Reading an antibody interface on a FeoA-like domain

The surface covered by this binder is one face of a small domain: an early loop carrying a large aromatic residue and an arginine, with greasy strand residues and a few acidic side chains alongside. The target is the ferrous iron transporter FeoA-like domain-containing protein from Planctomycetaceae, and the sequence shown may be only one domain of it. The binder is an antibody Fv, a paired heavy (H:) and light (L:) variable domain. Structures and outcomes alike are computed, with the rankings resting on how predicted interfaces score; nothing here was measured.

Target sequence: MSSIWGRCDLNCVIPLDCLAPGESAQIVDVEGDTTFLTRLQEIGLNIGAQIRMVKAGSPCIVATGGHQVSLRTNELATVLVELKHG
Starting binder: VH: EVQLVESGGGVVQPGRSLRLSCAASEFTFKYRDMHWVRQAPGKGLEWVALILSNGGNKYYADSVKGRFTISRDNSKNTLYLQMNSLRAEDTAVYYCARDLPTRSPHSFGMDVWGQGTTVTVSS VL: EIVMTQSPAFMSATPGDKVNISCKASQDVSSYLNWYQQKPGEAAIFIIQEVSNLLPGISPRFSGSGYGTDFTLTINNIESEDAAYYFCLQTYDGTLTFGGGTKVEIK

This is the structural model for those sequences.
Amino acid sequence: MSSIWGRCDLNCVIPLDCLAPGESAQIVDVEGDTTFLTRLQEIGLNIGAQIRMVKAGSPCIVATGGHQVSLRTNELATVLVELKHG
Amino acid sequence: EVQLVESGGGVVQPGRSLRLSCAASEFTFKYRDMHWVRQAPGKGLEWVALILSNGGNKYYADSVKGRFTISRDNSKNTLYLQMNSLRAEDTAVYYCARDLPTRSPHSFGMDVWGQGTTVTVSS
Amino acid sequence: EIVMTQSPAFMSATPGDKVNISCKASQDVSSYLNWYQQKPGEAAIFIIQEVSNLLPGISPRFSGSGYGTDFTLTINNIESEDAAYYFCLQTYDGTLTFGGGTKVEIK
């Protein structure tokens, strides 16, 4: 088989707000202004955090550390996640 | 601040080889797809190559396929471009660029660019 | 390889003008069309992703439209800082290809 154009969906790095409900992922990168970054860190959404999408959209609801947080899309900030199998 | 710094440019004769490096800092390099883009003097932009983070899949412009090899060393946060069988038309400023991830498998974009390194291929 | 054709190659504008730059693909690229701005001697800046989505920090005076093979970058209320080369980029299939560029000067 020759190479296929495009990204693989498995173990791909995508924006957090692109997760489908029920998907689990690990935060791998966070960029944004200092105010946004500080707030993410305070609610436990730092690099390495394990999350699951509960409700997609804007705002979205994600599960982390046994509790849920509501997040809005921020055009000045990016939270990137790596999808997990299972 | 996210930074990409290219190096390894120079003046070389046609038929020779040159290896470019791009040092990345202030982001998680191993999770990001990376590009090379070039621009000949007085000309437009030309995409050269892409390397994916997820398995090392590599893609090349037709103009360089078979002569150039993109590679990466995630332990050193470094992207490479090995350029063999250089031709005069390879003369350009070469930019390293970071890809902006999306959910869409066909959507690529270069959100952070380096300052470029100059390659001149002349007799 | 998909060929991207931009027009005009060069234009001159007066501050306050509305400017349109055309980009046409040799085959259907769906919505996988980006725009870049480049000032002389500098690396390019990513301004619009997937036809119409502005990157963070990009002035809302920039907008994009189109689908398939015909795309337009619009600069409303053009300012002297907008003098630059503008390039479209397709990412649909096989390779990424830039258009030939449009040089915009401000009088």

Residues are numbered sequentially along each chain. In the starting model, H:D33 and H:D99 form salt bridges with target R7, H:R32 and H:R98 with target E31, and H:R103 with target E23. Target W5 is surrounded by H:L50, H:Y59, H:H106, H:F108 and L:L96, while the backbones of L:T91 and L:Y92 hydrogen-bond to it. Each candidate below is compared with the incumbent, the best design so far.

1. A check on the first candidate: is the version with H:Y59F (CDR-H2) + H:P101L + H:F108Y (both CDR-H3) predicted to be a better binder than the incumbent, here the starting design?

Result: No, it is predicted to be a poorer binder, and the starting design stays. H:Y59 loses its side-chain hydrogen bond to the backbone of target I4, as expected when tyrosine's hydroxyl is removed. H:L101 adds contact with target P15, and H:Y108 gains a hydrogen bond to the I4 backbone, but the pose shifts and the H:R98 salt bridge to target E31 disappears. The three edits cannot be separated.

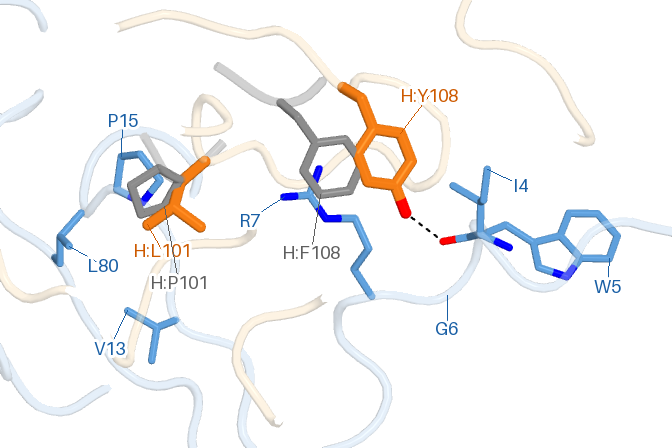
Close-up of H:P101L and H:F108Y near target I4, W5, R7, P15 and L80, with old side chains gray, new ones orange and target residues blue. Dashes in these pictures mark polar contacts in a single prediction; a bond that most other predictions lack is treated as absent in the text.

2. Does the H:S104D variant, an edit in CDR-H3, represent an improvement in predicted binding to the target?

Result: Yes, a predicted improvement, and H:D104 is carried forward. Residue 104 makes only marginal contact with target R7 before and after. An acidic side chain near an arginine may help through charge, though the contacts do not prove it. Elsewhere, H:Y31 now reaches target D29 and H:P101 reaches target P15, while H:R32 lets go of target L80.

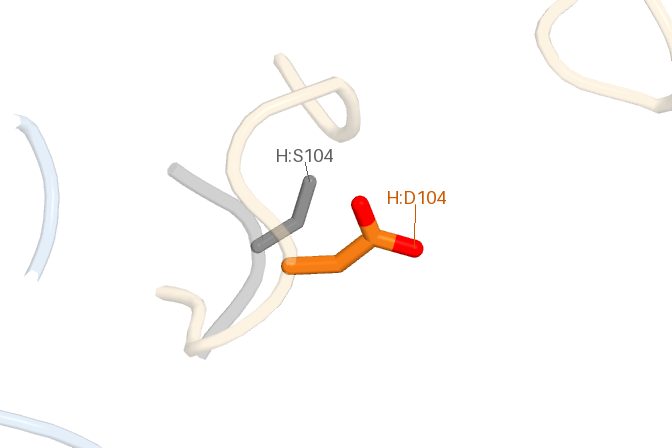
Close-up of H:S104D, with no target residue close enough to be drawn.

3. True or false: the variant with H:Y31G (CDR-H1) + H:R103K (CDR-H3) + L:G94S (CDR-L3) is predicted to bind the target less tightly than the incumbent does.

Result: True, it is predicted to bind much less tightly, so the incumbent stays. H:Y31 had rested against target V13, V28 and D29, and H:R103 had paired with target E23 while contacting I14 and C18. The new complex is not modelled reliably enough to read its contacts. Glycine has no side chain to replace the tyrosine's, a likely loss, but the share due to each edit is unknown.

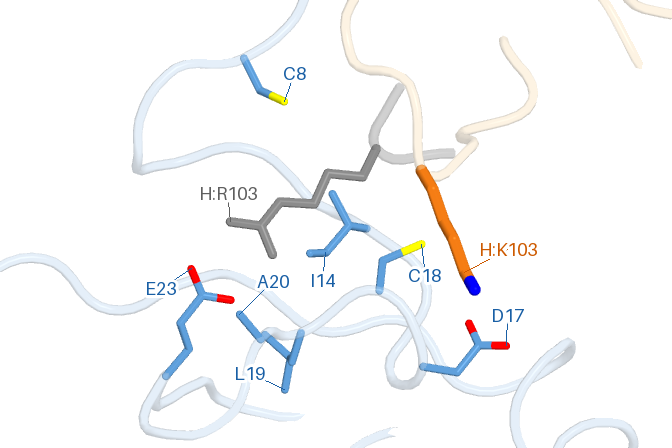
Close-up of H:R103K near target I14, C18 and E23.

4. In the computational model, does L:S30R, an edit in CDR-L1, tighten or loosen the complex with the target?

Result: It loosens the modelled complex, and the incumbent stays. Neither the serine nor the arginine has a lasting contact with the target. The visible changes are in the heavy chain, where H:Y31 leaves target D29 and H:P101 leaves target P15. Why a change at this distance should matter is not explained by the contacts.

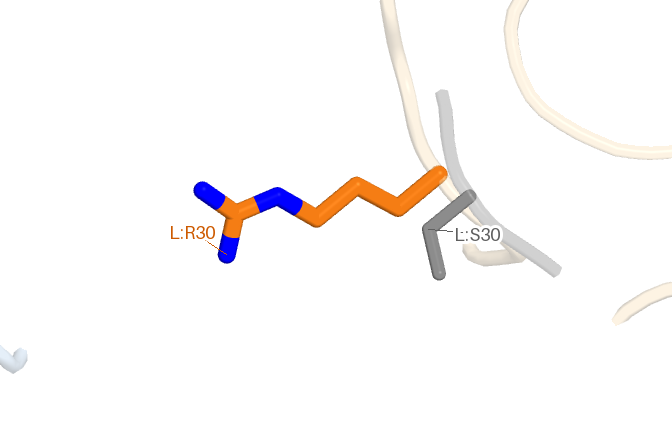
Close-up of L:S30R, with no target residue close enough to be drawn.

5. Could you say whether H:R98H + H:D99T + H:P101Y, three neighbouring edits in CDR-H3, is a favourable change for predicted binding?

Result: No, it is predicted to be unfavourable, and the incumbent stays. H:R98 gives up its salt bridge with target E31, and H:D99 gives up its own with target R7; neither replacement makes a steady contact. H:Y101 keeps P15 and L80 and adds a hydrogen bond to E31. That gain probably does not repay two lost charge pairs, since threonine is uncharged and histidine is at best weakly charged.

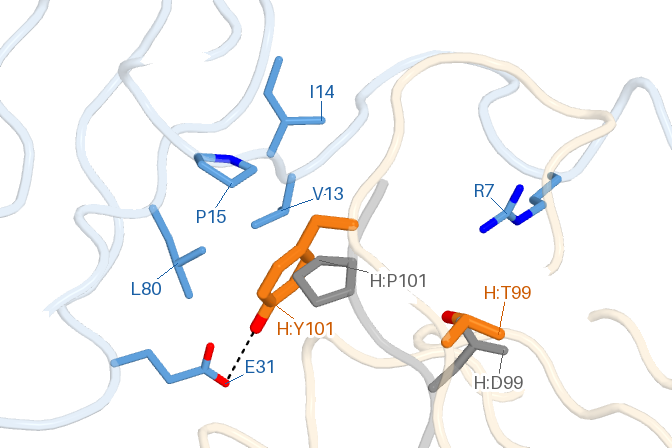
Close-up of H:D99T and H:P101Y near target R7, P15, E31 and L80.

6. Which better describes the L:D93S variant, edited in CDR-L3: a stronger predicted binder than the incumbent, or a weaker one?

Result: Neither; it is predicted to bind about equally, so the incumbent is kept. L:D93 has no steady target contact, and L:S93 only grazes target I4 and W5. So slight a change in contact fits a neutral outcome.

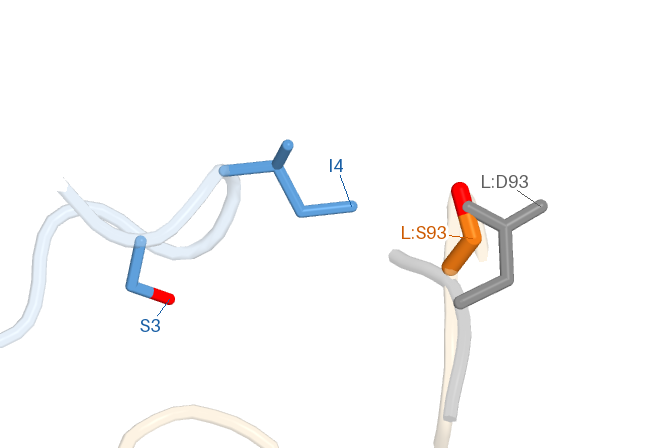
Close-up of L:D93S near target S3 and I4.

7. Another check: is the version with H:N54T + H:N57M, both in CDR-H2, predicted to be a better binder than the incumbent?

Result: No, it is predicted to be a poorer binder, and the incumbent stays. H:N57 had hydrogen-bonded through its side chain to the backbone of target W5; H:M57 merely brushes I4. Methionine lacks asparagine's polar amide, which probably contributes. H:Y59 also loses its hydrogen bond to the W5 backbone, although H:R32 regains target L80. H:N54 had little contact to lose.

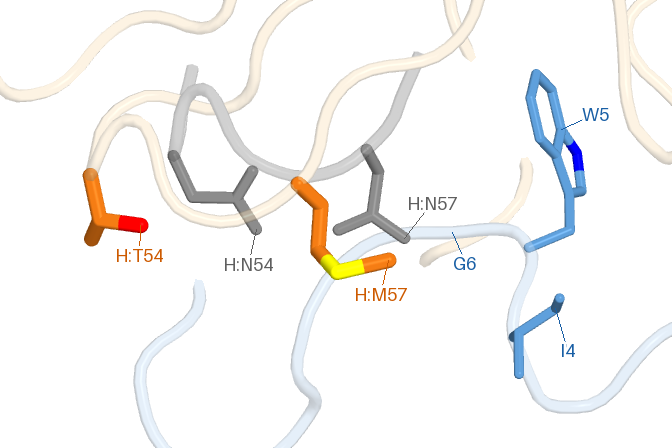
Close-up of H:N54T and H:N57M near target I4, W5 and G6.

8. Does the H:P101I variant, a single edit in CDR-H3, represent an improvement in predicted binding to the target?

Result: No, a predicted regression, and the incumbent stays. H:I101 keeps target P15 and L80 and adds V13, yet the neighbouring H:R98 loses its salt bridge with target E31. Extra greasy contact may not make up for a lost charge pair.

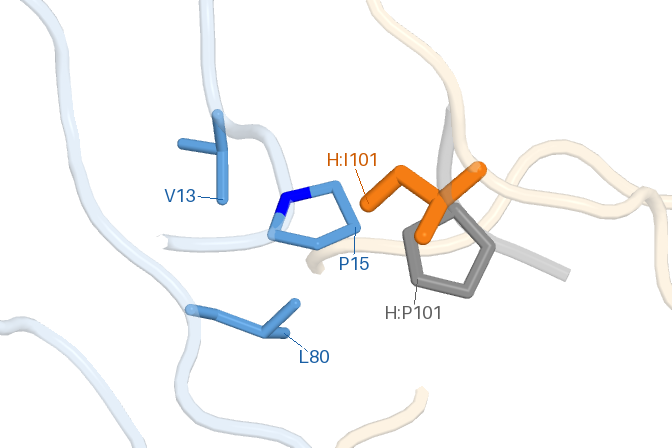
Close-up of H:P101I near target V13, P15 and L80.

9. True or false: the variant with H:F27A (CDR-H1) + H:R98G (CDR-H3) is predicted to bind the target less tightly than the incumbent does.

Result: True, it is predicted to bind much less tightly, and the incumbent stays. H:F27 had only marginal contact with target E31, whereas H:R98 had a salt bridge to it. The new pose is too uncertain to compare contacts. Glycine cannot supply arginine's charge, a plausible cause, though the alanine may also contribute.

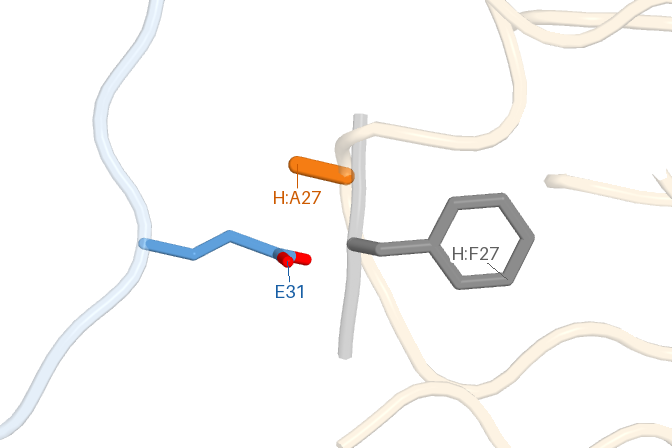
Close-up of H:F27A near target E31.

10. In the computational model, does H:D111E (late in CDR-H3) + L:D93S (CDR-L3) tighten or loosen the complex with the target?

Result: It tightens the modelled complex, and both edits are carried forward. Residue H:111 has no steady target contact as aspartate or as glutamate, and L:S93 again only grazes I4 and W5. Since L:D93S alone was neutral, H:D111E or the pairing may matter, but the contacts offer no reason.

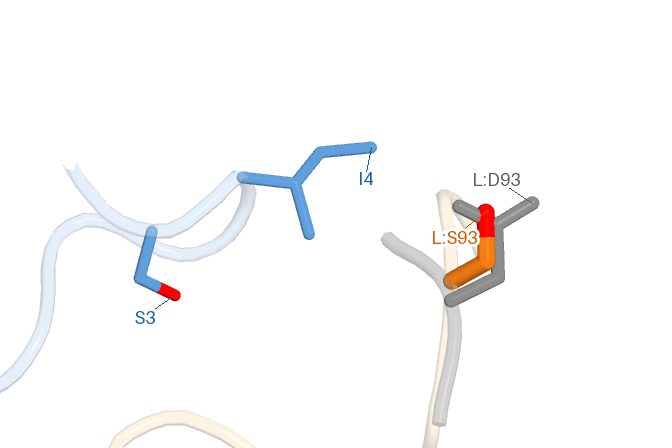
Close-up of L:D93S near target S3 and I4.

11. Is H:L100K, an edit in CDR-H3, a favourable change for predicted binding to the target?

Result: Neutral, neither favourable nor harmful by prediction, so the incumbent is kept. The backbone hydrogen bond from H:L100 to target R7 gives way to marginal contact from H:K100. Meanwhile H:Y59 gains a hydrogen bond to the I4 backbone, and H:T102 exchanges loose contact with R7 for a hydrogen bond. These gains and losses may offset each other.

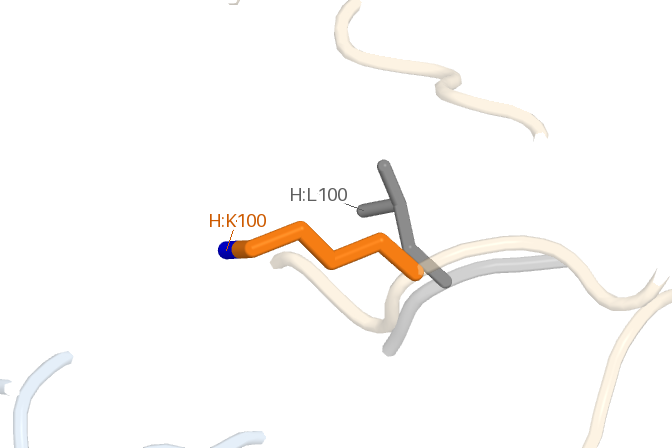
Close-up of H:L100K, with no target residue close enough to be drawn.

12. Which better describes the variant with H:T28K (CDR-H1) + H:R98K (CDR-H3): a stronger predicted binder than the incumbent, or a weaker one?

Result: A much weaker one by prediction, and the incumbent stays. This is surprising, because H:K98 keeps the salt bridge with target E31 and H:K28 still engages target D29. H:Y31 does lose D29, but the contacts do not account for so large a drop.

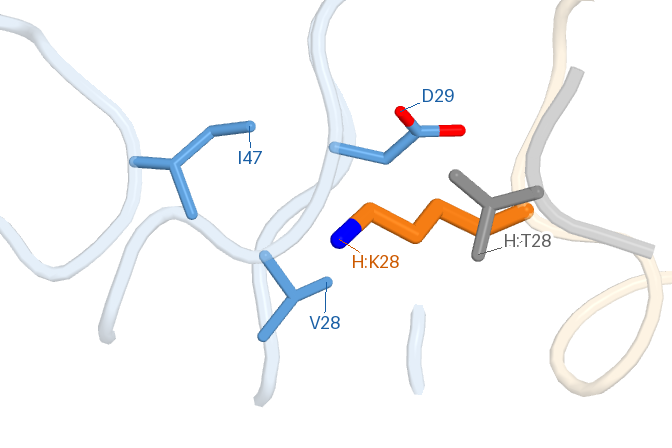
Close-up of H:T28K near target V28 and D29.

13. One more to check: is the version with H:R103Q + H:F108L, both in CDR-H3, predicted to be a better binder than the incumbent?

Result: No, it is predicted to be a far poorer binder, and the incumbent stays. H:R103 had held target E23 by charge and the C18 backbone by a hydrogen bond, while H:F108 lay against W5 and R7. The new pose cannot be trusted for contacts. Uncharged glutamine cannot form the salt bridge, and leucine is not aromatic; either loss may be to blame.

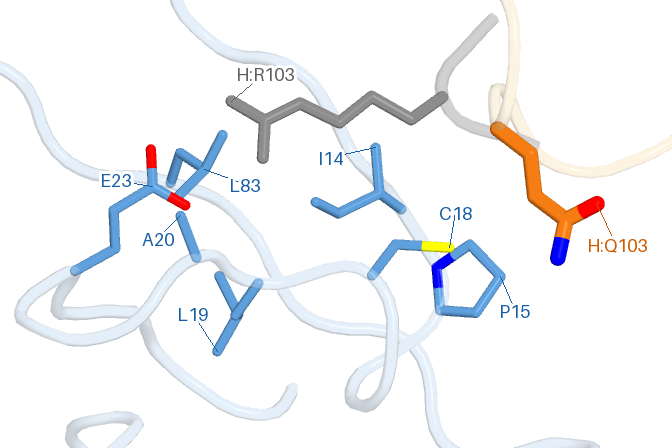
Close-up of H:R103Q near target I14, C18 and E23.

14. Does the variant with H:D33E (CDR-H1) + H:L100K (CDR-H3) represent an improvement in predicted binding to the target?

Result: No; predicted binding is neither better nor worse, and the incumbent is kept. H:E33 preserves the salt bridge with target R7 and adds side-chain contact, while H:K100 loses its backbone hydrogen bond to R7. Glutamate carries the same charge as aspartate, which may be why the swap is tolerated.

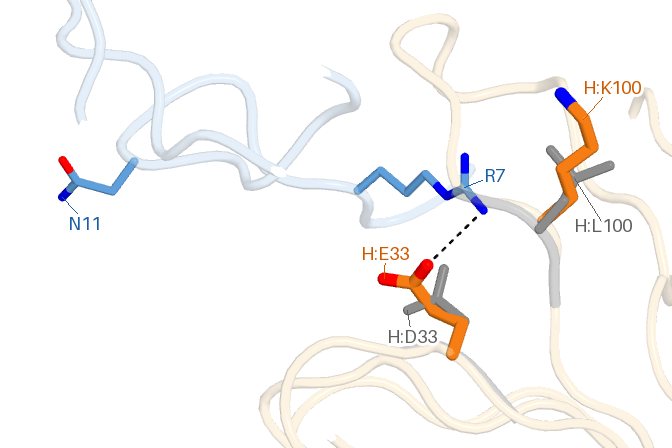
Close-up of H:D33E and H:L100K near target R7 and N11.

15. True or false: the variant with H:H106F (CDR-H3) + L:S93T (CDR-L3) is predicted to bind the target less tightly than the incumbent does.

Result: True, it is predicted to bind much less tightly, and the incumbent stays. Both original residues make only marginal contact with target I4 and W5, and the new pose is too uncertain to read. The contacts therefore do not explain the size of the loss, or which edit causes it.

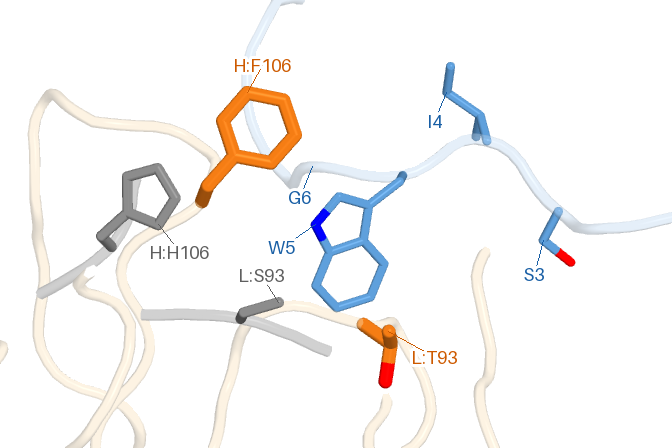
Close-up of H:H106F and L:S93T near target I4, W5 and G6.

16. In the computational model, does H:D33E + H:L100K + L:S30R, spanning CDR-H1, CDR-H3 and CDR-L1, tighten or loosen the complex with the target?

Result: It tightens the modelled complex, and all three edits are carried forward. H:E33 keeps its salt bridge with target R7, H:K100 retains the backbone hydrogen bond, and H:Y59 gains hydrogen bonds to the backbones of I4 and G6. The heavy-chain pair alone was neutral, so L:S30R appears to make the difference here. Yet L:R30 has no steady target contact, and the same edit was unfavourable in an earlier background, so its benefit seems to depend on context.

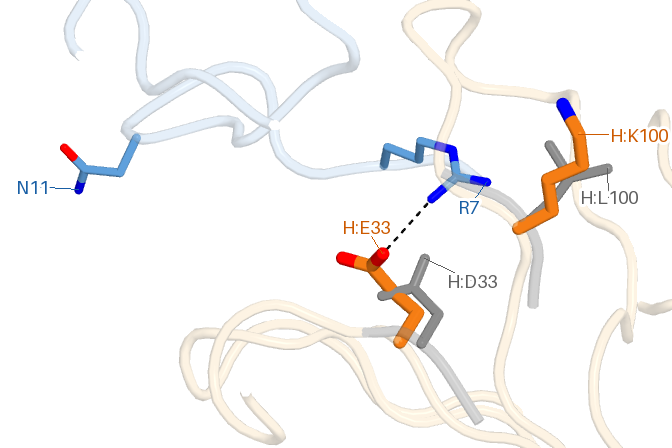
Close-up of H:D33E and H:L100K near target R7 and N11.

The last candidate is the overall best, predicted to be far better than the start, with a moderately confident interface. It carries H:D33E, H:L100K, H:S104D, H:D111E, L:S30R and L:D93S.

Final binder: VH: EVQLVESGGGVVQPGRSLRLSCAASEFTFKYREMHWVRQAPGKGLEWVALILSNGGNKYYADSVKGRFTISRDNSKNTLYLQMNSLRAEDTAVYYCARDKPTRDPHSFGMEVWGQGTTVTVSS VL: EIVMTQSPAFMSATPGDKVNISCKASQDVRSYLNWYQQKPGEAAIFIIQEVSNLLPGISPRFSGSGYGTDFTLTINNIESEDAAYYFCLQTYSGTLTFGGGTKVEIK

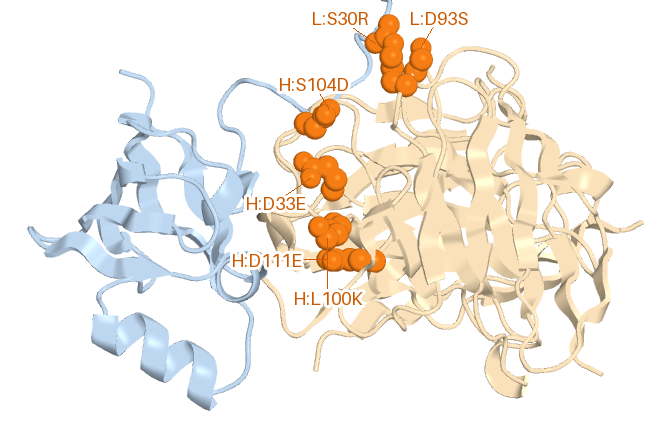
The whole final complex, with the target pale blue, the binder pale orange and the side chains that differ from the start shown as orange spheres.

What does this target want from a binder? The predictions favor opposite charges in the right places: an acid at H:33, where aspartate and glutamate both serve, and aspartate at H:99 facing target R7; arginine at H:98 facing E31; and arginine at H:103 facing E23. Lysine at H:98 or H:103 appears only in combinations that fall far behind, so keeping the charge may not be enough, though the partner edits could be at fault. H:S104D is the clearest single gain.

Around target W5, the predictions favor keeping H:Y59, H:N57 and H:F108, which combine aromatic surface with polar side chains, alongside the light chain's backbone hydrogen bonds. Replacements there lose, but always in company. Proline suits H:101: isoleucine loses on its own, and leucine and tyrosine lose in combinations. The safest course is to avoid stripping H:Y31 or trading a charged contact for extra grease. Edits away from the contacts, such as L:S30R, are best judged afresh in each background.